Editing a nanobody against a Corynebacterium DUF2383 protein

The surface this nanobody covered on its target, a DUF2383 domain-containing protein from Corynebacterium, was mostly helical. One stretch, entered through a short loop, offered phenylalanine, methionine and small residues. Another mixed nonpolar side chains with serines and lysines.

Target sequence: MTDLKSTLTGANRDAVVSDMAAFIESSVSGLSGFTGMAIKGAVGAARKADQNVISKGVNRLLPEFADALDPHWRSYRENGAHSGFGDYLEEHHTEVTDSILAVADRNADSIDQPAVAKVYSSVRGKLTGIINDHLGGLGSVIEKHAA

Starting nanobody: EVQLVESGGGLVQAGDSLRLSCTASGRIDSNYAFAWFRQAPGKEREFVSVIFWTVGLTDYADSVRGRFSISADSAKNTVYLQMNSLKPEDTAVYYCAVASVSDFDDYRPYSDDIHWGQGTQVTVSS

Folding the sequences together gives this model.
Amino acid sequence: MTDLKSTLTGANRDAVVSDMAAFIESSVSGLSGFTGMAIKGAVGAARKADQNVISKGVNRLLPEFADALDPHWRSYRENGAHSGFGDYLEEHHTEVTDSILAVADRNADSIDQPAVAKVYSSVRGKLTGIINDHLGGLGSVIEKHAA
Amino acid sequence: EVQLVESGGGLVQAGDSLRLSCTASGRIDSNYAFAWFRQAPGKEREFVSVIFWTVGLTDYADSVRGRFSISADSAKNTVYLQMNSLKPEDTAVYYCAVASVSDFDDYRPYSDDIHWGQGTQVTVSS
């Protein structure tokens, strides 16, 4: 079985990055509460400095995220009980979200914009729930390109 | 340990203005937000305003929007509430609060991690 990183960072990498960036933008626009407003504010500030900041961030982190999700993708493909990868990720949300946050936490020190770094620190405790709520869409984007 | 000291309360007449200050002593994480709440006699503590100066984010309760303005001086660890066009219904003890941004979702004080000041009395006579 070809690993997920090789599949997502190969010839279709630009399409993967485009779809993932659109998914992230859509997910952020739907956030609510003071936390959601702070995330939207940080994203707005980052895009003011670089219009393509989301796409560039996705492209930079895609290999690491693919590696983190690879064990989950393999288990999904080996255990044909689920109707889609998104459903698999939702069922295993604790382990999956921990894997995603481990990548995000390792890369938080590399955030160049102080305002964005500070917002990450301020909302970190809510990210588990936010990621859990979006695993269905995440799995759909990945499966579109990996299947 | 964070300690919050409010000041600027007093007795004023309807239509007057007051400016409240809240100064934090000790270390405040830059990822924290400051809020003002108020409590009238016999009522529950209610949200007034919040500021997260890191990205210039503010919000207000509908009852004070357009009349109150929150601002901050991060160099002094101080938050201000400018209260204009005061009404008798604004009479309350005003509390400063500080916590992480997520502790102010839904603007309710559910978390034990919210640090409160002692409060300052504002009384607006008709």

All structures and binding effects here were predicted, and none was measured. Residues are numbered sequentially along each chain, without an antibody numbering scheme. Each design was made from the template, meaning the best design so far, and compared with it.

1. The model said A33→I with L57→I strengthened the interface. In CDR1, residue 33 still touched target F34, while in CDR2, residue 57 shifted from target F34, M37 and A38 to M37 and G41. Binder N31 gained hydrogen bonds to target K118, S121 and S122, perhaps outweighing some packing lost elsewhere. Both edits entered the template, their separate effects unknown.

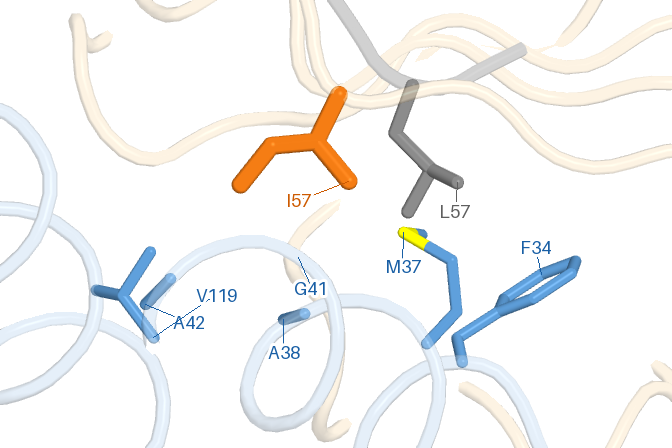
L57→I near target F34, M37, A38 and G41, with the old side chain gray, the new one orange and target residues blue. Only one of the repeated predictions is pictured each time, with dashes for its possible hydrogen bonds; only those that persist from model to model count as bonds in the text.

2. The I33→L, Y107→F variant was predicted to bind more tightly than the template. Binder L33 stayed against target F34, and the CDR3 ring at 107, now without its hydroxyl, added target M37 to G33 and F34. Binder F47 and F52 gained contacts with target M37 and F34, respectively, suggesting a snugger hydrophobic fit. Both edits were kept.

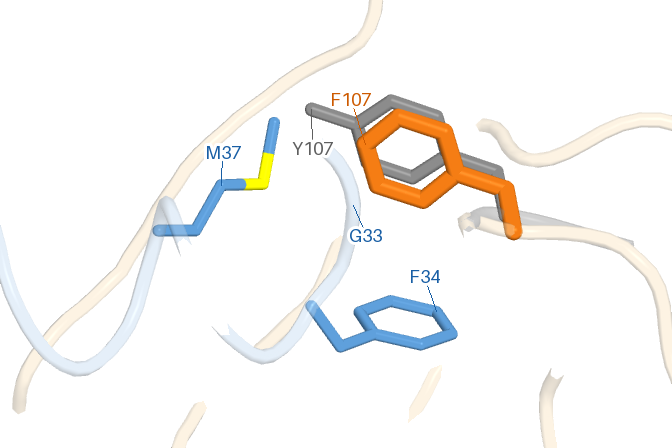
Y107→F beside target G33, F34 and M37.

3. In short, the prediction for D59→F was far worse. The aspartate had touched target M37, and the ring reached K40 and G41 as well, but binder I57 lost target A42 and binder V101 lost target K126. The added bulk may have displaced more useful contacts.

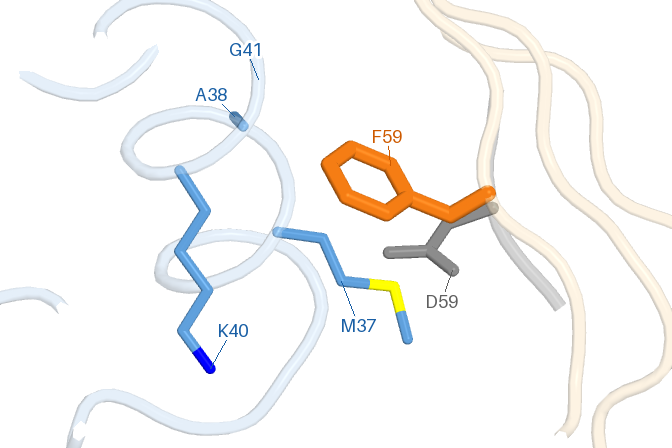
D59→F with target M37, A38, K40 and G41.

4. With D59→G introduced, predicted affinity rose. Glycine only grazed target M37, where aspartate had rested, and binder N31 gained packing against target S121. Removing bulk or charge beside a methionine may have let the surfaces settle together. G59 joined the template.

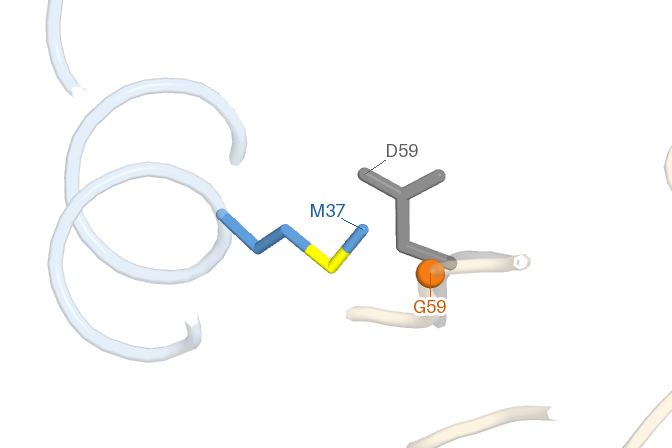
D59→G next to target M37.

5. According to the model, L33→I with F52→L greatly weakened the interface. Binder F52 had spanned target F34, M37 and A38, whereas leucine reached only A38. Binder residue 33 kept target F34, but binder A35 lost it. The missing ring was a plausible cause, though neither edit was tested alone.

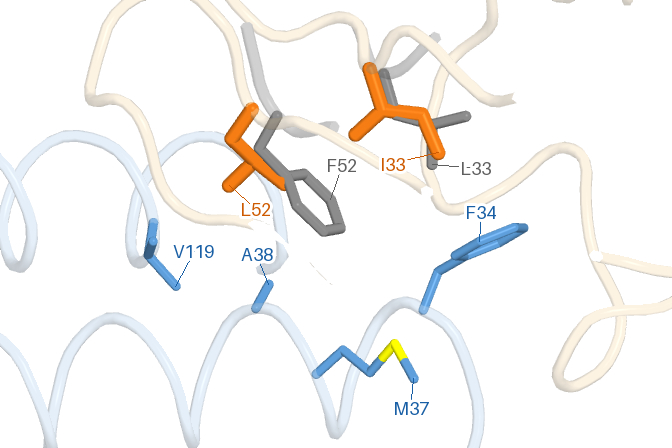
F52→L and L33→I among target F34, M37, A38 and V119.

6. The V101→L variant was expected to bind less tightly than the template. This CDR3 residue kept target F34 but traded T35 and K126 for S122 and V123. Binder N31 stopped packing against target S121 and S122, so the longer side chain may have intruded on its space.

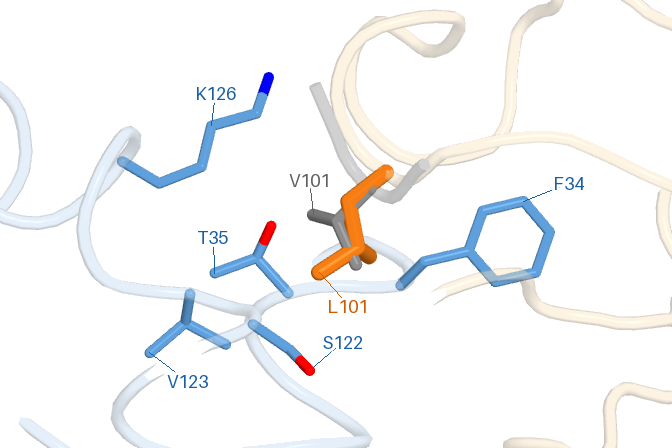
V101→L with target F34, T35, S122, V123 and K126.

7. In a word, the forecast for N31→F was worse. Asparagine had hydrogen-bonded to target K118 and S121 and, through its backbone, to S122. Phenylalanine, whose ring lacks such polar groups, found no stable contact, and binder S30 also lost its bond to target K118.

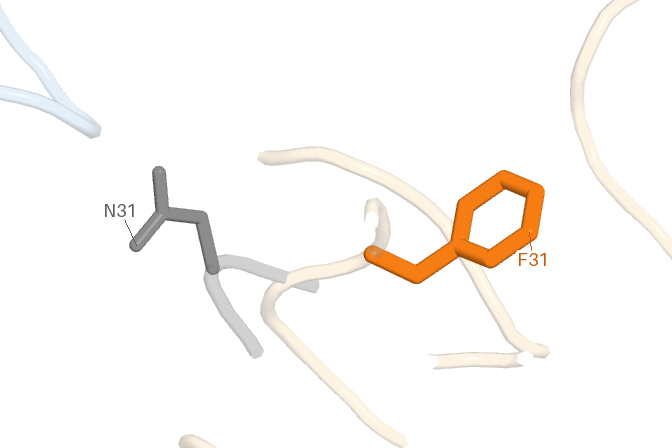
N31→F, with the old binder overlaid on the new pose and no target residue near enough to draw.

8. With N31→E and D106→T in place, computed affinity fell sharply. Binder E31 lay against target K118 without the asparagine's hydrogen bonds. Binder D106 had bonded to target S32, touched G33 and paired backbone to backbone with F34, while threonine held no lasting contact. Either polar loss could have mattered.

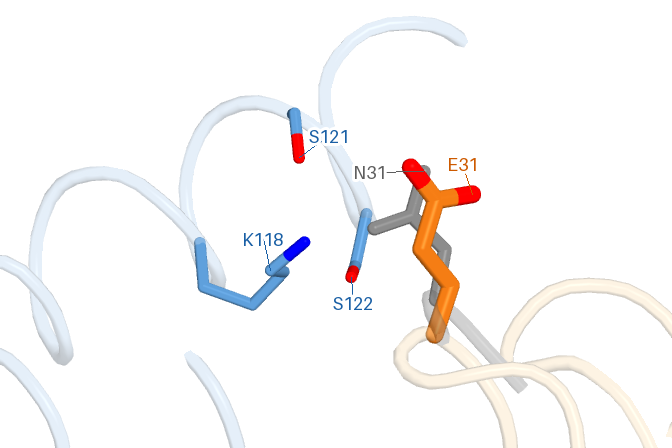
N31→E near target K118, S121 and S122.

9. The model said G59→Y made the interface much weaker. Tyrosine pressed against target M37, which glycine had hardly reached, but binder N31 lost its bond to target K118 and binder A35 left target F34. As with phenylalanine here, a large ring seemed to fit only at a cost elsewhere.

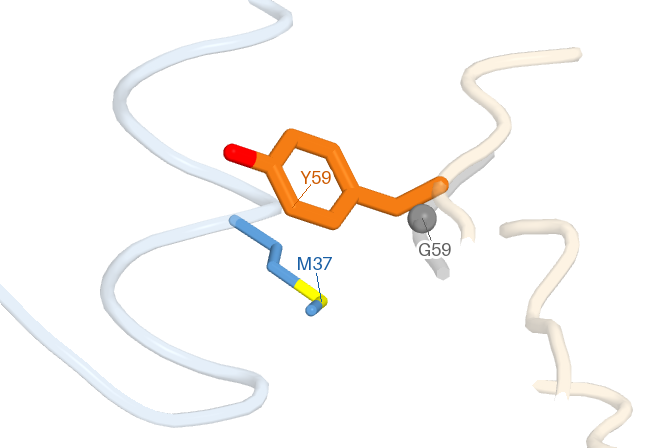
G59→Y beside target M37.

10. The V50→I variant was predicted to bind far less tightly than the template. Both side chains touched target F34, yet binder A35 lost that contact and binder N31 lost its packing on target S121 and S122. A single extra carbon may have overfilled the space around the target's ring.

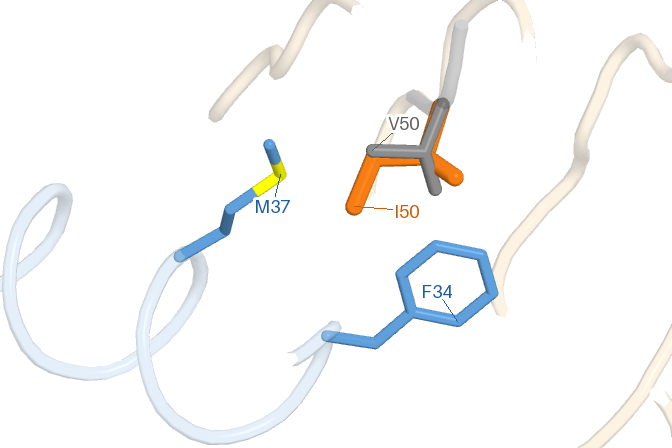
V50→I with target F34 and M37.

11. The computed verdict on I57→S was, in a word, worse. Isoleucine had covered target G41 and A42, while serine merely brushed M37 and G41. New contacts from binder T54 and D106 came with losses at N31 and V55. Small residues leave a flat patch on a helix, which a short polar side chain probably covered poorly.

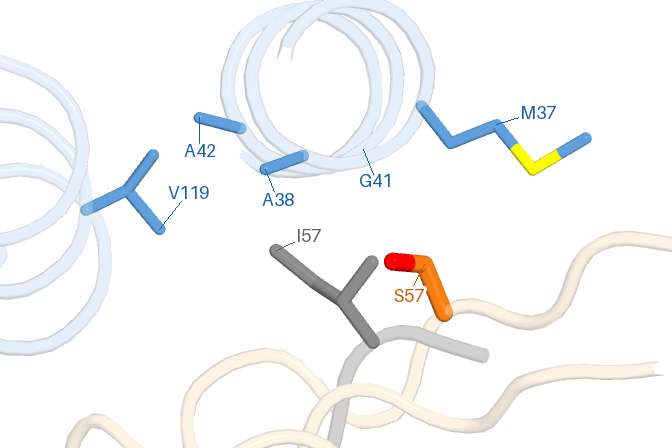
I57→S near target M37, A38, G41 and A42.

12. Once F52→N and D106→L were introduced, predicted affinity dropped steeply. The edits replaced the ring lying on target F34, M37 and A38 and the aspartate bonded to target S32. The variant could not be placed reliably on the target, so no new contacts explained the result.

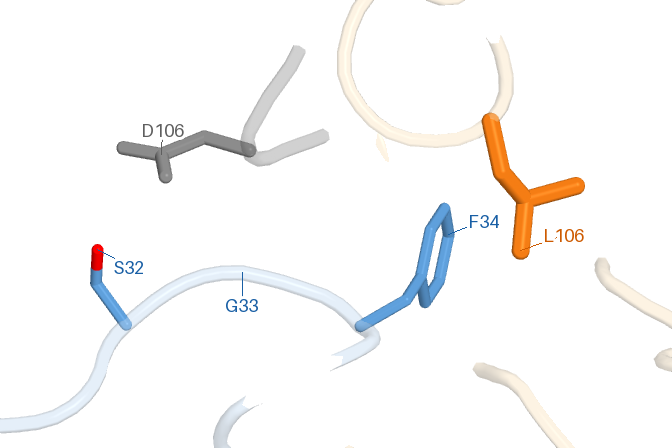
D106→L by target S32, G33 and F34, with the variant overlaid on the template's pose.

13. In the model, V101→W with F104→Y weakened the interface severely. Binder residue 101 left target F34 and T35 for V119, S122 and V123, and its backbone bonded to K126. Binder residue 104 kept target F34 but lost its own backbone bond to K126. Binder S30 and N31 also lost hydrogen bonds, echoing the CDR1 disturbance under V101→L, although tyrosine may have contributed.

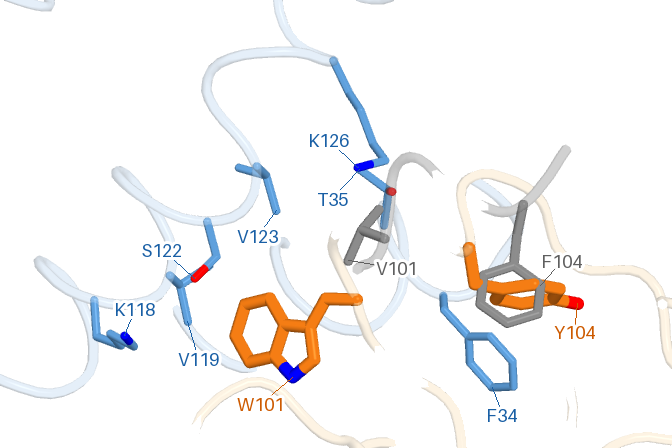
V101→W and F104→Y among target F34, T35, V119, S122, V123 and K126.

14. The F104→L variant was computed to bind much less tightly than the template. Leucine still met target F34, but the backbone bond to target K126 disappeared, and binder N31 lost contacts with target K118, S121 and S122. The ring may have braced CDR3 in a shape that supported the wider interface.

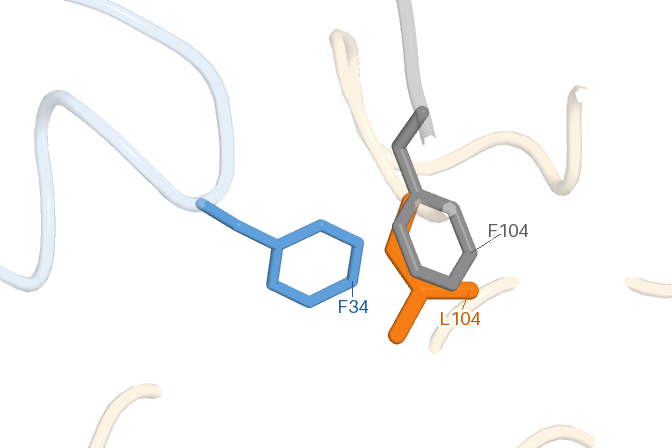
F104→L against target F34.

15. Summed up in a word, the prediction for L33→I with S102→M was neutral. Binder residue 33 stayed on target F34, and methionine lay along target G125 and K126, where serine had only skimmed K126. Either both edits mattered little or their effects cancelled. The template stayed unchanged.

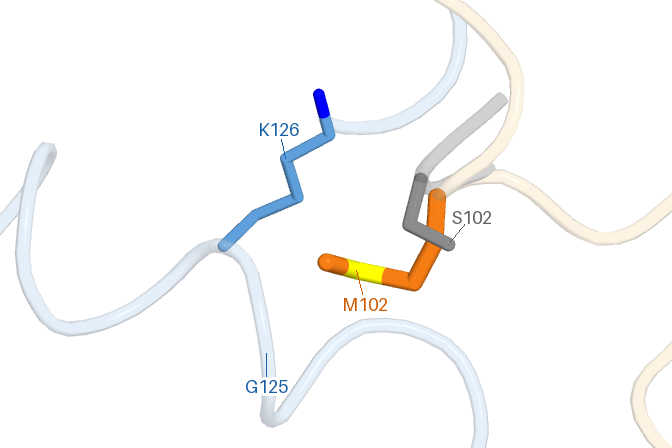
S102→M alongside target G125 and K126.

16. With I57→M and F104→P introduced, modelled affinity fell a long way. Binder I57 had covered target G41 and A42, and binder F104 had engaged target F34 and K126. No trustworthy arrangement emerged for the variant. Proline removes the aromatic ring and constrains the backbone, but its share of the blame remained a guess.

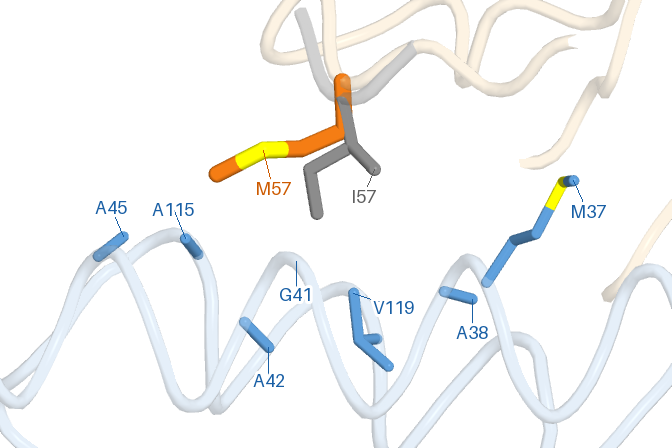
I57→M near target M37, A38, G41 and A42, with the variant superimposed on the template's pose.

The best overall was design 4, which carried A33→L, L57→I, D59→G and Y107→F. It was predicted to bind far better than the starting nanobody, with a confidently modelled interface.

Final sequence: EVQLVESGGGLVQAGDSLRLSCTASGRIDSNYLFAWFRQAPGKEREFVSVIFWTVGITGYADSVRGRFSISADSAKNTVYLQMNSLKPEDTAVYYCAVASVSDFDDFRPYSDDIHWGQGTQVTVSS

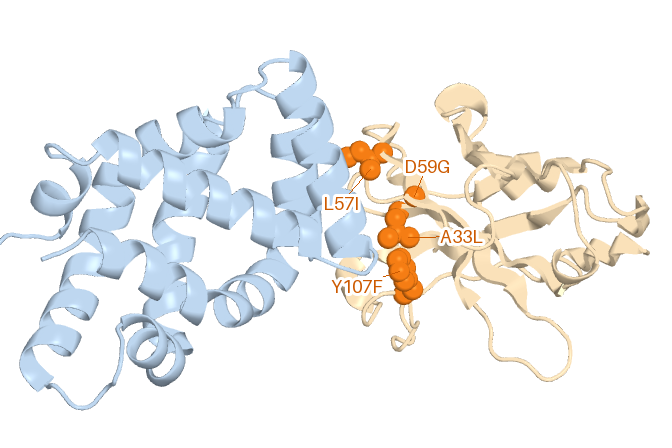
The whole final complex, with the target pale blue, the binder pale orange and side chains that differ from the start as orange spheres.

For this target, the predictions favored a closely fitted hydrophobic pocket around its F34, built from binder L33, A35, F37, F47, V50, F52, V101, F104 and F107. Valine suited 50 and 101, and phenylalanine suited 104. Support for L33, F52 and F107 came only from paired edits. Nearby, the preferred binder had isoleucine at 57 over target G41 and A42, and glycine at 59 beside target M37.

Around that pocket, the predictions favored short polar side chains: binder S30 and N31 facing target K118, with N31 also bonding to S121 and S122, and binder D106 at the target's S32 loop, though D106 was never edited alone. They argued against aromatic rings at binder 31 or 59, extra bulk at 50 or 101, serine at 57 and loss of the aromatic ring at 104. A larger side chain often gained a local contact while the interface lost others, so the whole fit appeared to matter more than any one residue's reach.